The target, a bacterial ribosomal protein L11 methyltransferase, posed a problem of mixed chemistry. Its site combined acidic helices, a hydrophobic strand with exposed backbone, and glycine-rich loops interspersed with aromatic side chains, so a 70-residue minibinder had to reconcile charge, shape and hydrogen bonding across a broad surface. All structures and binding outcomes here were computed, and none was tested experimentally.

Target sequence: MDKNYFELRLKINPDMEDLISEIFFDNFDCEGVVLAEETYKDLEMVSTTEGTLKIFLKDDDSTTFEDMEYDVENVLDLYREEFLSRGLTDEELGSWDFELEEKKSEDWSQKWKEKWDVTHVTDKIAVVPDWIDYVPKKGEVIIKLEPGCAFGTGTHQTTQLCMKALEKYMKPNDKVADIGMGSGILSILAKKLGASYVYGCDTDDTVIEVAKENAKKNGVDAIFELGTADKVNEKFDFVCANILHFVLAEIMGDLKNLMKKGAIMSLSGILDEKKQMVIDAYEKENLELVEEIHQDQWTSFVVKRID

Starting binder: MELDQGTVDGIYYIVVEKRNSNGRPYYKFYFQLEGDDEPMIAILRVDTEEEAIEEFLDFVENRILYERLQ

Here is the predicted structure of the unmutated complex.
Amino acid sequence: MDKNYFELRLKINPDMEDLISEIFFDNFDCEGVVLAEETYKDLEMVSTTEGTLKIFLKDDDSTTFEDMEYDVENVLDLYREEFLSRGLTDEELGSWDFELEEKKSEDWSQKWKEKWDVTHVTDKIAVVPDWIDYVPKKGEVIIKLEPGCAFGTGTHQTTQLCMKALEKYMKPNDKVADIGMGSGILSILAKKLGASYVYGCDTDDTVIEVAKENAKKNGVDAIFELGTADKVNEKFDFVCANILHFVLAEIMGDLKNLMKKGAIMSLSGILDEKKQMVIDAYEKENLELVEEIHQDQWTSFVVKRID
Amino acid sequence: MELDQGTVDGIYYIVVEKRNSNGRPYYKFYFQLEGDDEPMIAILRVDTEEEAIEEFLDFVENRILYERLQ
Repeated sequence: MDKNYFELRLKINPDMEDLISEIFFDNFDCEGVVLAEETYKDLEMVSTTEGTLKIFLKDDDSTTFEDMEYDVENVLDLYREEFLSRGLTDEELGSWDFELEEKKSEDWSQKWKEKWDVTHVTDKIAVVPDWIDYVPKKGEVIIKLEPGCAFGTGTHQTTQLCMKALEKYMKPNDKVADIGMGSGILSILAKKLGASYVYGCDTDDTVIEVAKENAKKNGVDAIFELGTADKVNEKFDFVCANILHFVLAEIMGDLKNLMKKGAIMSLSGILDEKKQMVIDAYEKENLELVEEIHQDQWTSFVVKRID
Repeated sequence: MELDQGTVDGIYYIVVEKRNSNGRPYYKFYFQLEGDDEPMIAILRVDTEEEAIEEFLDFVENRILYERLQ
């Protein structure tokens, strides 16, 4: 995407997001739209009839801020008049008050790098961006990240919970599975902690080469494949599954089938308020709870296969 | 719950194809950023789901995450 763009923040009734978004796709060079997170600030909707739609418009150098603001106002007025004439109400549409901001080019990769630092997950585990020269403490395990892995950089609380579980429960020479592996960061950590064999899979084929590149950068080897847990014909001593709670609940039986008797599994990606569906799932599979771990709004379970 | 889903380093998404009144496809992504309590919704208008996923990952990185790092 181009580094120059306009950001439009439009107050709408969230129920109308699809209809209002179409206005911008039809009338502007719109890159995309997002319903803003502030609509649900503090776990409550800020307004039952109003939210903020963020709209991202290309800046082609021929359009000034004043021209874009004028064009947005005219298009909104035209469509609002049309929708009101068709029987929609002001309340059903929302206010359509807006703010427009021109975002100019800067080296965002440089700006992103300036905000990123070493993350100490434990006294013994650090996640280090590639561009930082870091001298490991004695006995410290380092995981290097590739530049451009901005979102999901491996420092999120759900990932840290899995890293803590690996440090605490994985044994040297364990066979490890990493289900929903993403960048491969948990697989890389398992190898650096002494796993004899690591298998990672993900349903997203765009991450397979990213994971392989990250493993090479860290000097470890692991197997990374496109696939799902139900297609794996191996048994493991340790299983990592950092996946959203509703997927964990759905595939728990397949995850159990990857475990040797007595094996450990780390379940992460679970919001505290949604944890009961995961509890119900692992109890249905007769998995024994070893530890429940919390960090901020996130829960992780360490479970053991007893049958 | 649906078949078209993926993850990128702790960002999980579900993609749904929708069609506007003219039959043109657009793609709605339900996703959650690290540290957020609630999912977000992104809407992109492209011709195929494969194209939508590629554009979504670029859009999240270069618009959503970029803004949060400032």

Each variant was compared with the baseline, the best design up to that point. Mutations always refer to the binder.

## Variant 1: M40V/F59N/Y66S

M40V/F59N/Y66S was predicted to diminish binding sharply, and no reliable complex emerged. In the baseline, the binder's helical Phe59 lay against target Met1, Glu31, Gly32, Val34 and Phe56, while its Tyr66 rested on target Trp108. Small polar replacements probably covered these largely nonpolar surfaces poorly, although a contribution from the peripheral position 40 could not be excluded.

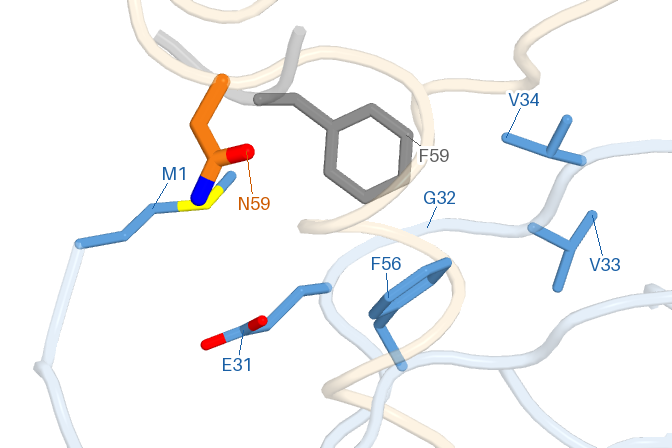
F59N is overlaid on the earlier pose near target Met1, Val34 and Phe56, with the old side chain gray, the new one orange and target residues blue. Only one of the repeated predictions is pictured each time, with dashes for its possible hydrogen bonds; some don't hold up in repeat predictions, and the text doesn't count them.

## Variant 2: N20D/E61K

Predicted binding was essentially unchanged by N20D/E61K, and the baseline stayed. Binder Asp20 gave up a hydrogen bond to target Glu22 and sat near the like charges of Glu22 and Asp26, but binder Ser21 gained hydrogen bonds to Glu22, perhaps compensating. In the binder's helix, Lys61 still touched target Trp108, exchanging Ala150 and Phe151 for Cys149.

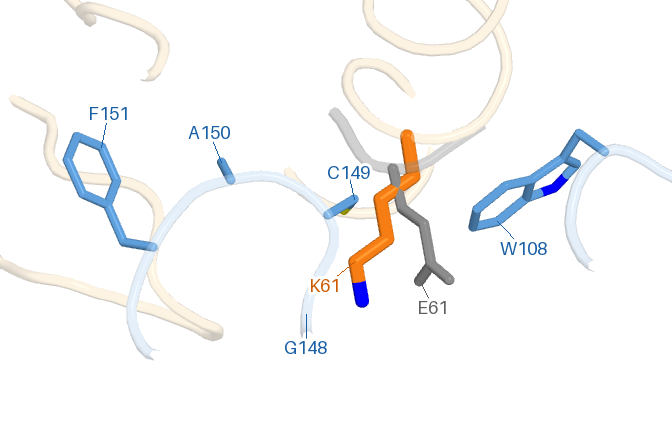
E61K is shown with target Trp108, Cys149, Ala150 and Phe151.

## Variant 3: E61D/R63N

E61D/R63N was expected to hurt binding severely, leaving no dependable pose. The binder's helical Arg63 had lain against target Met1, Tyr5 and Phe56, hydrogen-bonded to the Asp2 backbone and formed a salt bridge with Glu31. Asparagine lacks both the reach and the charge for that role. Since position 61 had tolerated lysine, losing the arginine was the likelier cause, though shortening to aspartate may also have mattered.

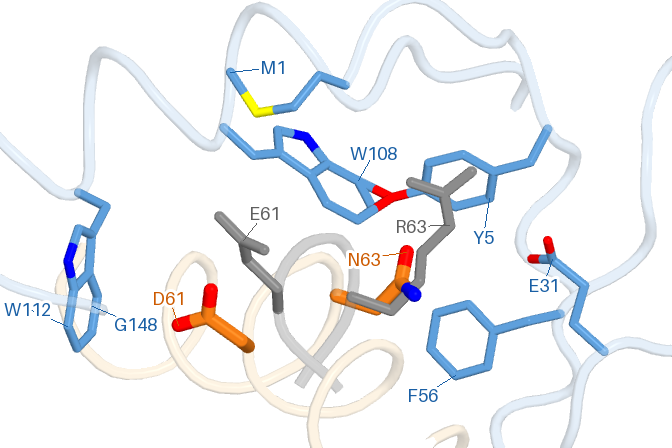
R63N and E61D are shown with target Tyr5, Glu31, Phe56 and Trp108.

## Variant 4: D58N/Q70N

D58N/Q70N made no appreciable difference to predicted binding and was not retained. The binder's helix lost the hydrogen bond from position 58 to the target's Met1 backbone, while its terminal Asn70 gained one to target Lys111. These small polar changes may have offset each other.

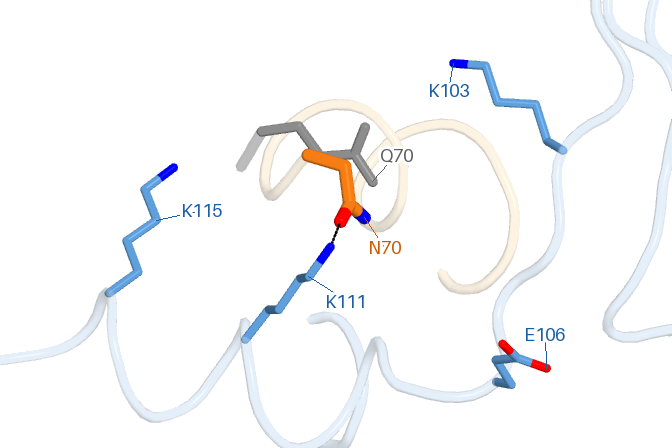
Q70N is shown with target Lys103, Lys111 and Lys115.

## Variant 5: T7D/F59Y

With T7D/F59Y, predicted binding fell steeply and the complex could not be placed confidently. Tyrosine kept the ring of binder Phe59 but added a hydroxyl, which the patch around target Val34 and Phe56 may not have accommodated. Alternatively, Asp7 in the binder's first strand may have been repelled by target Asp202, which the original threonine had grazed.

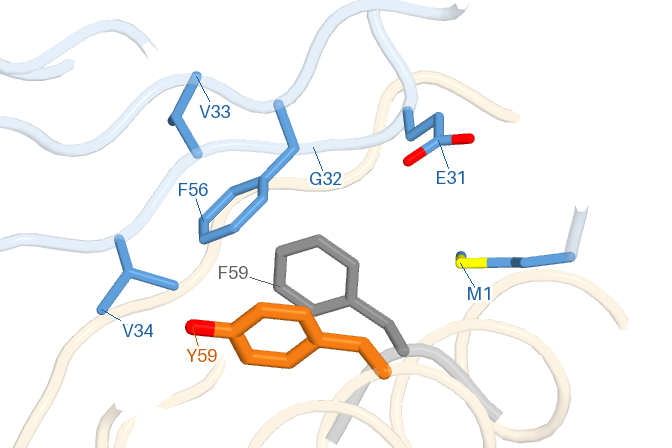
F59Y is overlaid on the earlier pose near target Gly32, Val34 and Phe56.

## Variant 6: D9E/R63G/Q70N

D9E/R63G/Q70N was predicted to diminish binding greatly, with no trustworthy pose. The binder's loop residue Asp9 had touched target Gly152 and hydrogen-bonded to Ser183, a geometry that a longer glutamate might disturb. Glycine removed the whole side chain of binder Arg63 and probably weakened the helix. Q70N, previously part of a neutral variant, was the least likely cause.

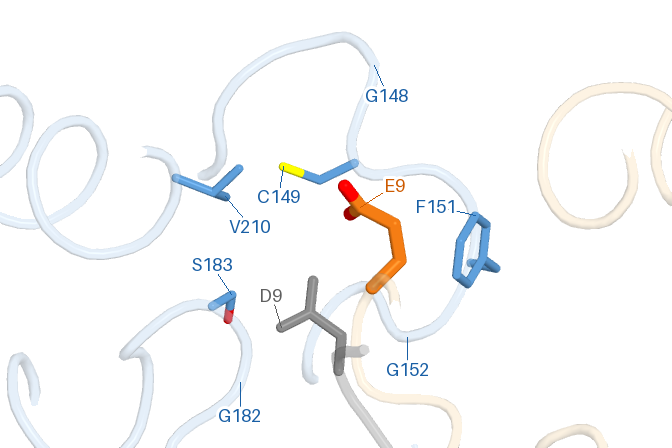
D9E is overlaid on the earlier pose near target Phe151, Gly152 and Ser183.

## Variant 7: T7K/Y66P

Predicted binding was improved by T7K/Y66P, which became the baseline. Binder Lys7 made only light contact with target Gly180, Gly182, Val207 and Asn242, although its charge plausibly suited a region containing Asp202. Pro66, late in the binder's helix, preserved the contact with target Trp108, so an aromatic ring was not required there. Elsewhere, binder Ile14 gained contact with target Leu244, and binder Glu34 with Gly154. Neither mutation could be credited alone.

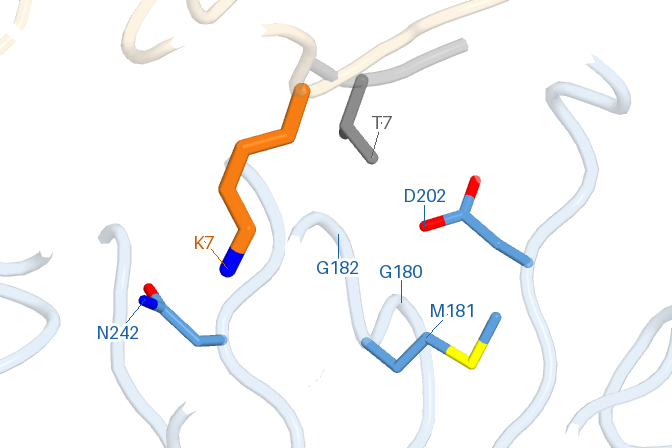
T7K is shown with target Gly180, Gly182, Asp202 and Asn242.

## Variant 8: L44F/R45Q

L44F/R45Q was expected to hurt binding and was discarded. The binder's loop residue Arg45 had formed salt bridges with target Glu22 and Asp26 and a hydrogen bond to the Phe25 backbone. Neutral glutamine kept only the packing against Phe25. The new contact between binder Phe44 and target Gly32 apparently did not make up for the lost charge pairing.

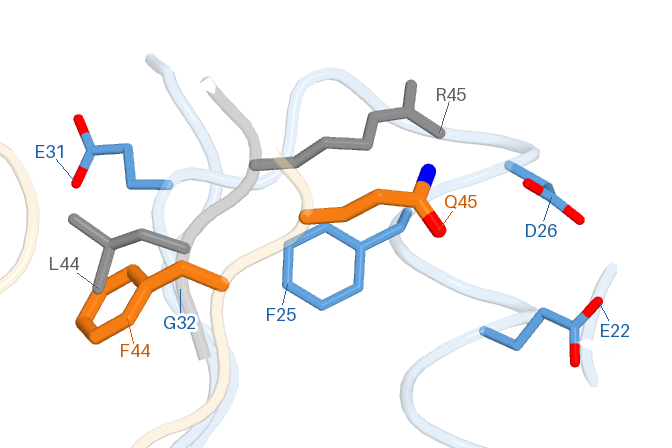
R45Q and L44F are shown with target Glu22, Phe25, Asp26 and Gly32.

## Variant 9: Y12R/I43L/L44F

A large reduction in predicted binding followed Y12R/I43L/L44F, which yielded no credible complex. Binder Tyr12 had rested on target His156 and hydrogen-bonded to Thr159. Ile43, in the binder's fourth strand, had touched target Asp18 and Phe25 while pairing backbones with Val33. Losing the aromatic ring, or the β-branching that favors a strand, could explain the result, but the three mutations were not separable.

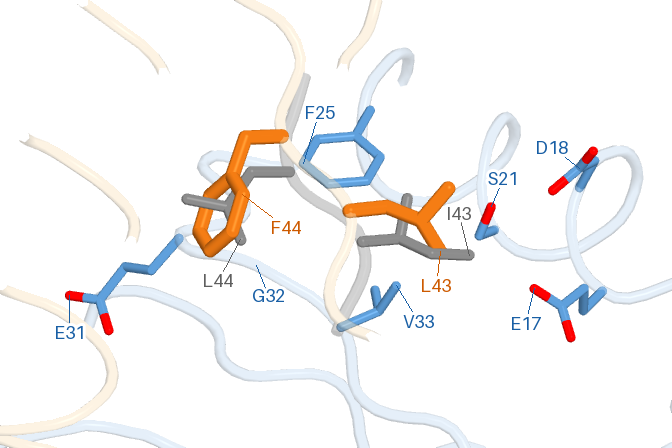
I43L and L44F are shown with target Asp18, Phe25, Gly32 and Val33.

## Variant 10: F59S/E61Q/N62H

F59S/E61Q/N62H left predicted binding much reduced and the pose unresolved. Serine was too small to fill the place of binder Phe59 against target Val34 and Phe56, consistent with the earlier substitutions there. Binder Asn62 had also touched target Met1 and Ser105, whereas Glu61 only brushed target Cys149 in this baseline.

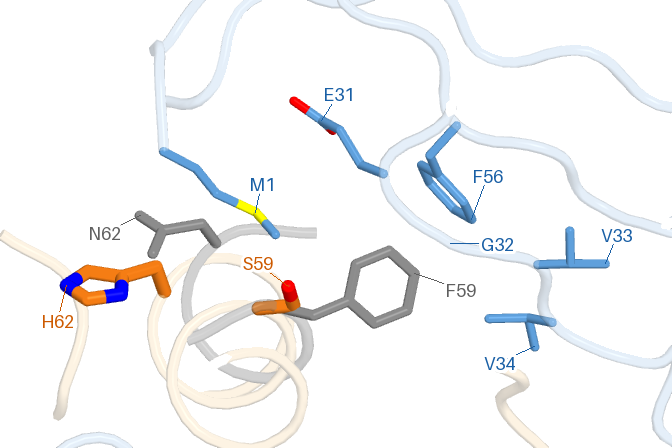
F59S and N62H are overlaid on the earlier pose near target Met1, Val34 and Phe56.

## Variant 11: L33K/Q70E

L33K/Q70E was expected to hurt binding substantially. Binder Glu70 lost the glutamine's contact with target Trp108. Position 33, in the third strand, had no stable target contact before or after, yet the neighboring binder Glu34 lost hydrogen bonds to the target's Gly154 and Thr155 backbone. Lysine may have disturbed the binder's own packing, since the mutated residues' contacts hardly explained so large a decline.

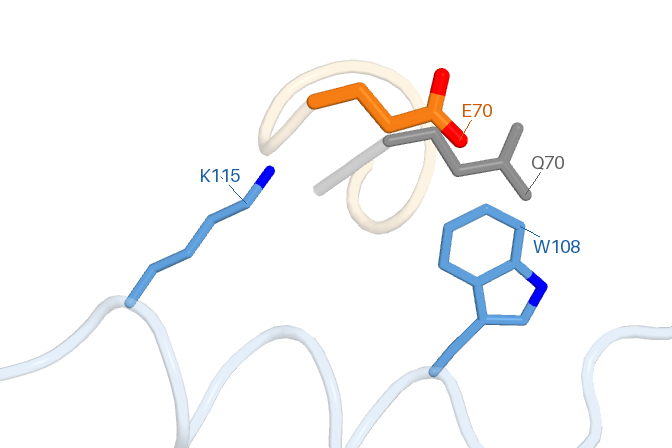
Q70E is shown with target Trp108 and Lys115.

## Variant 12: K7R/I64M

Predicted binding was reduced by K7R/I64M. Binder Arg7 gained hydrogen bonds to the backbone of target Gly180 and Asn242, and the helical Met64 settled against target Val34. However, the contacts of binder Ile14 with target Leu244 and binder Glu34 with target Gly154 disappeared, suggesting that local gains came at the expense of fit elsewhere.

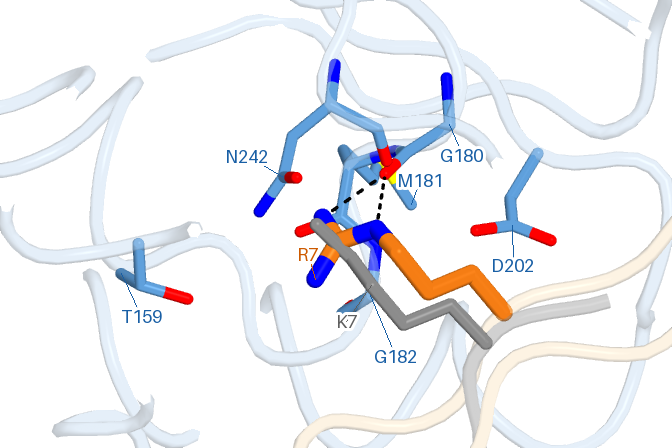
K7R is shown with target Gly180, Asp202 and Asn242.

## Variant 13: V8R/D37P/E49A

V8R/D37P/E49A was predicted to boost binding and was carried forward as the baseline. The binder's Pro37 formed a backbone hydrogen bond with target Gln297, which the aspartate had only grazed, and may have stiffened its loop. Binder Arg8 lay loosely near target Phe151 and Asp204, while position 49 remained without a persistent target contact. Together the mutations made the binder more positive, plausibly suiting this acidic site, but their individual contributions were unknown.

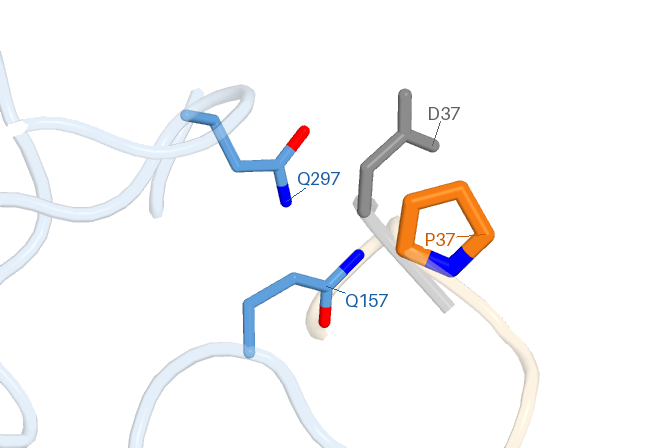
D37P is shown with target Gln157 and Gln297.

## Variant 14: Q32L/E67D

Q32L/E67D left predicted binding about level, so the baseline stood. In the binder's third strand, Leu32 traded a hydrogen bond to target His156 for nonpolar contact with Phe151 and Leu244, while still touching Trp298. Binder Asp67 kept the salt bridge to target Lys103 and added one to Lys54, but remained near the like-charged Glu7.

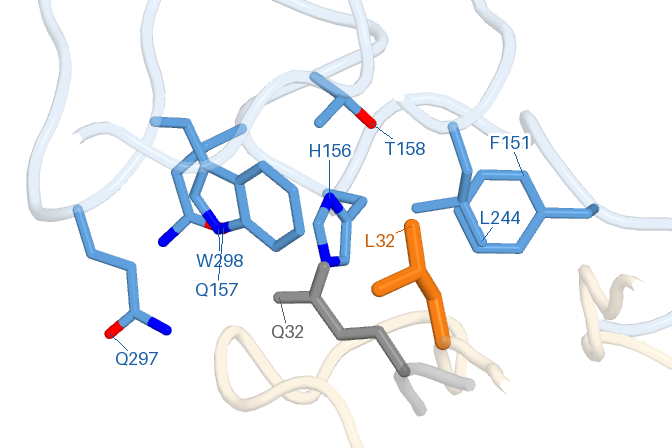
Q32L is shown with target Phe151, His156, Leu244 and Trp298.

## Variant 15: R8T/K28M/I43F

R8T/K28M/I43F was predicted to diminish binding markedly. Binder Met28, in the third strand, could not maintain the lysine's salt bridges to target Glu17 and Asp18, and Thr8 removed another positive charge. Binder Phe43 preserved backbone pairing with target Val33 but moved off Asp18, Ser21 and Phe25 toward Glu17 and Tyr40. The binder's Tyr26 also lost its hydrogen bond to target Asp18, suggesting a broadly poorer fit along this acidic helix.

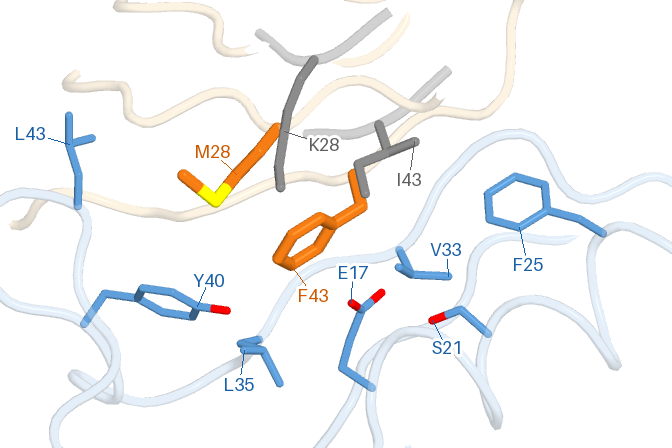
I43F and K28M are shown with target Glu17, Phe25, Val33 and Tyr40.

## Variant 16: Y26L/I43R/L65F

Y26L/I43R/L65F greatly reduced predicted binding and shifted the pose. Binder Arg43 formed salt bridges with target Glu17 and Asp18, but binder Lys28 lost its own to Glu17, so the arginine may have competed with an existing partner. Binder Leu26 touched target Phe25 and lacked the hydroxyl that had bonded to Asp18. Position 65 made no lasting target contact with either side chain.

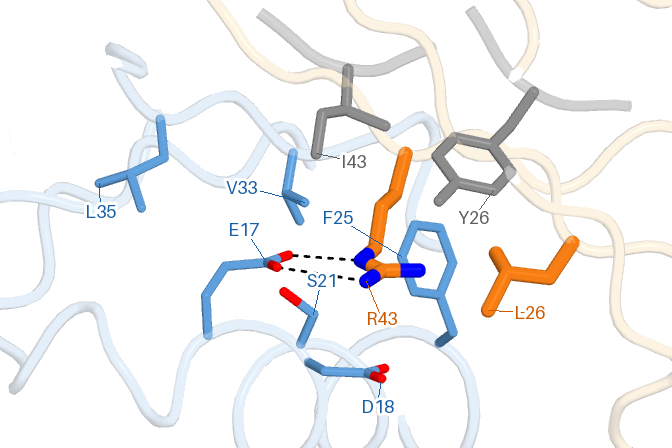
I43R and Y26L are shown with target Glu17, Asp18, Phe25 and Val33.

## Final design and the target's preferences

Variant 13 was the best design overall, carrying T7K/V8R/D37P/E49A/Y66P relative to the start. Its interface was modelled with confidence, and its predicted binding was much improved over the starting binder's.

Final binder: MELDQGKRDGIYYIVVEKRNSNGRPYYKFYFQLEGDPEPMIAILRVDTAEEAIEEFLDFVENRILPERLQ

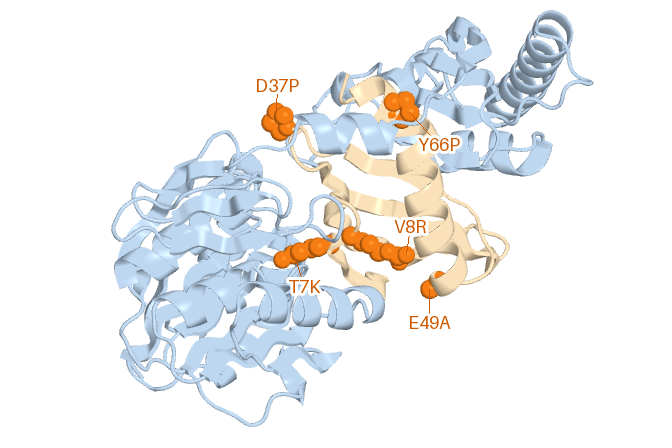
The final complex is shown with the target pale blue, the binder pale orange and the side chains that differ from the start as orange spheres.

The predictions favored a binder that paired its fourth strand, through Ile41 and Ile43, with the backbone of target Leu35 and Val33. Beside that pairing, they favored binder Phe59 on the nonpolar patch around target Val34 and Phe56, and the long, charged Arg63 reaching target Glu31. Every variant replacing Ile43, Phe59 or Arg63 fared far worse, though always with other mutations present.

The target's acidic helix was best matched by positive binder residues, Lys28 for Glu17 and Asp18 and Arg45 for Glu22 and Asp26, supported by the hydroxyl of Tyr26. Across the target's loops, the final model placed binder Tyr12 and Ile14 on Leu244, Glu34 in hydrogen bonds with Thr153 and Thr155, and Lys7 against Phe151 and the backbone of Gly180 and Asn242. Binder Pro37 and Pro66 suited target Gln297 and Trp108, and positions 20, 32, 58, 61 and 67 accepted some variation.

The predictions argued against polar replacements for binder Phe59, neutralizing its established salt bridges, and adding contacts that displaced existing ones. They also counseled caution with charge at inconspicuous hydrophobic positions such as binder Leu33, which may have supported the fold.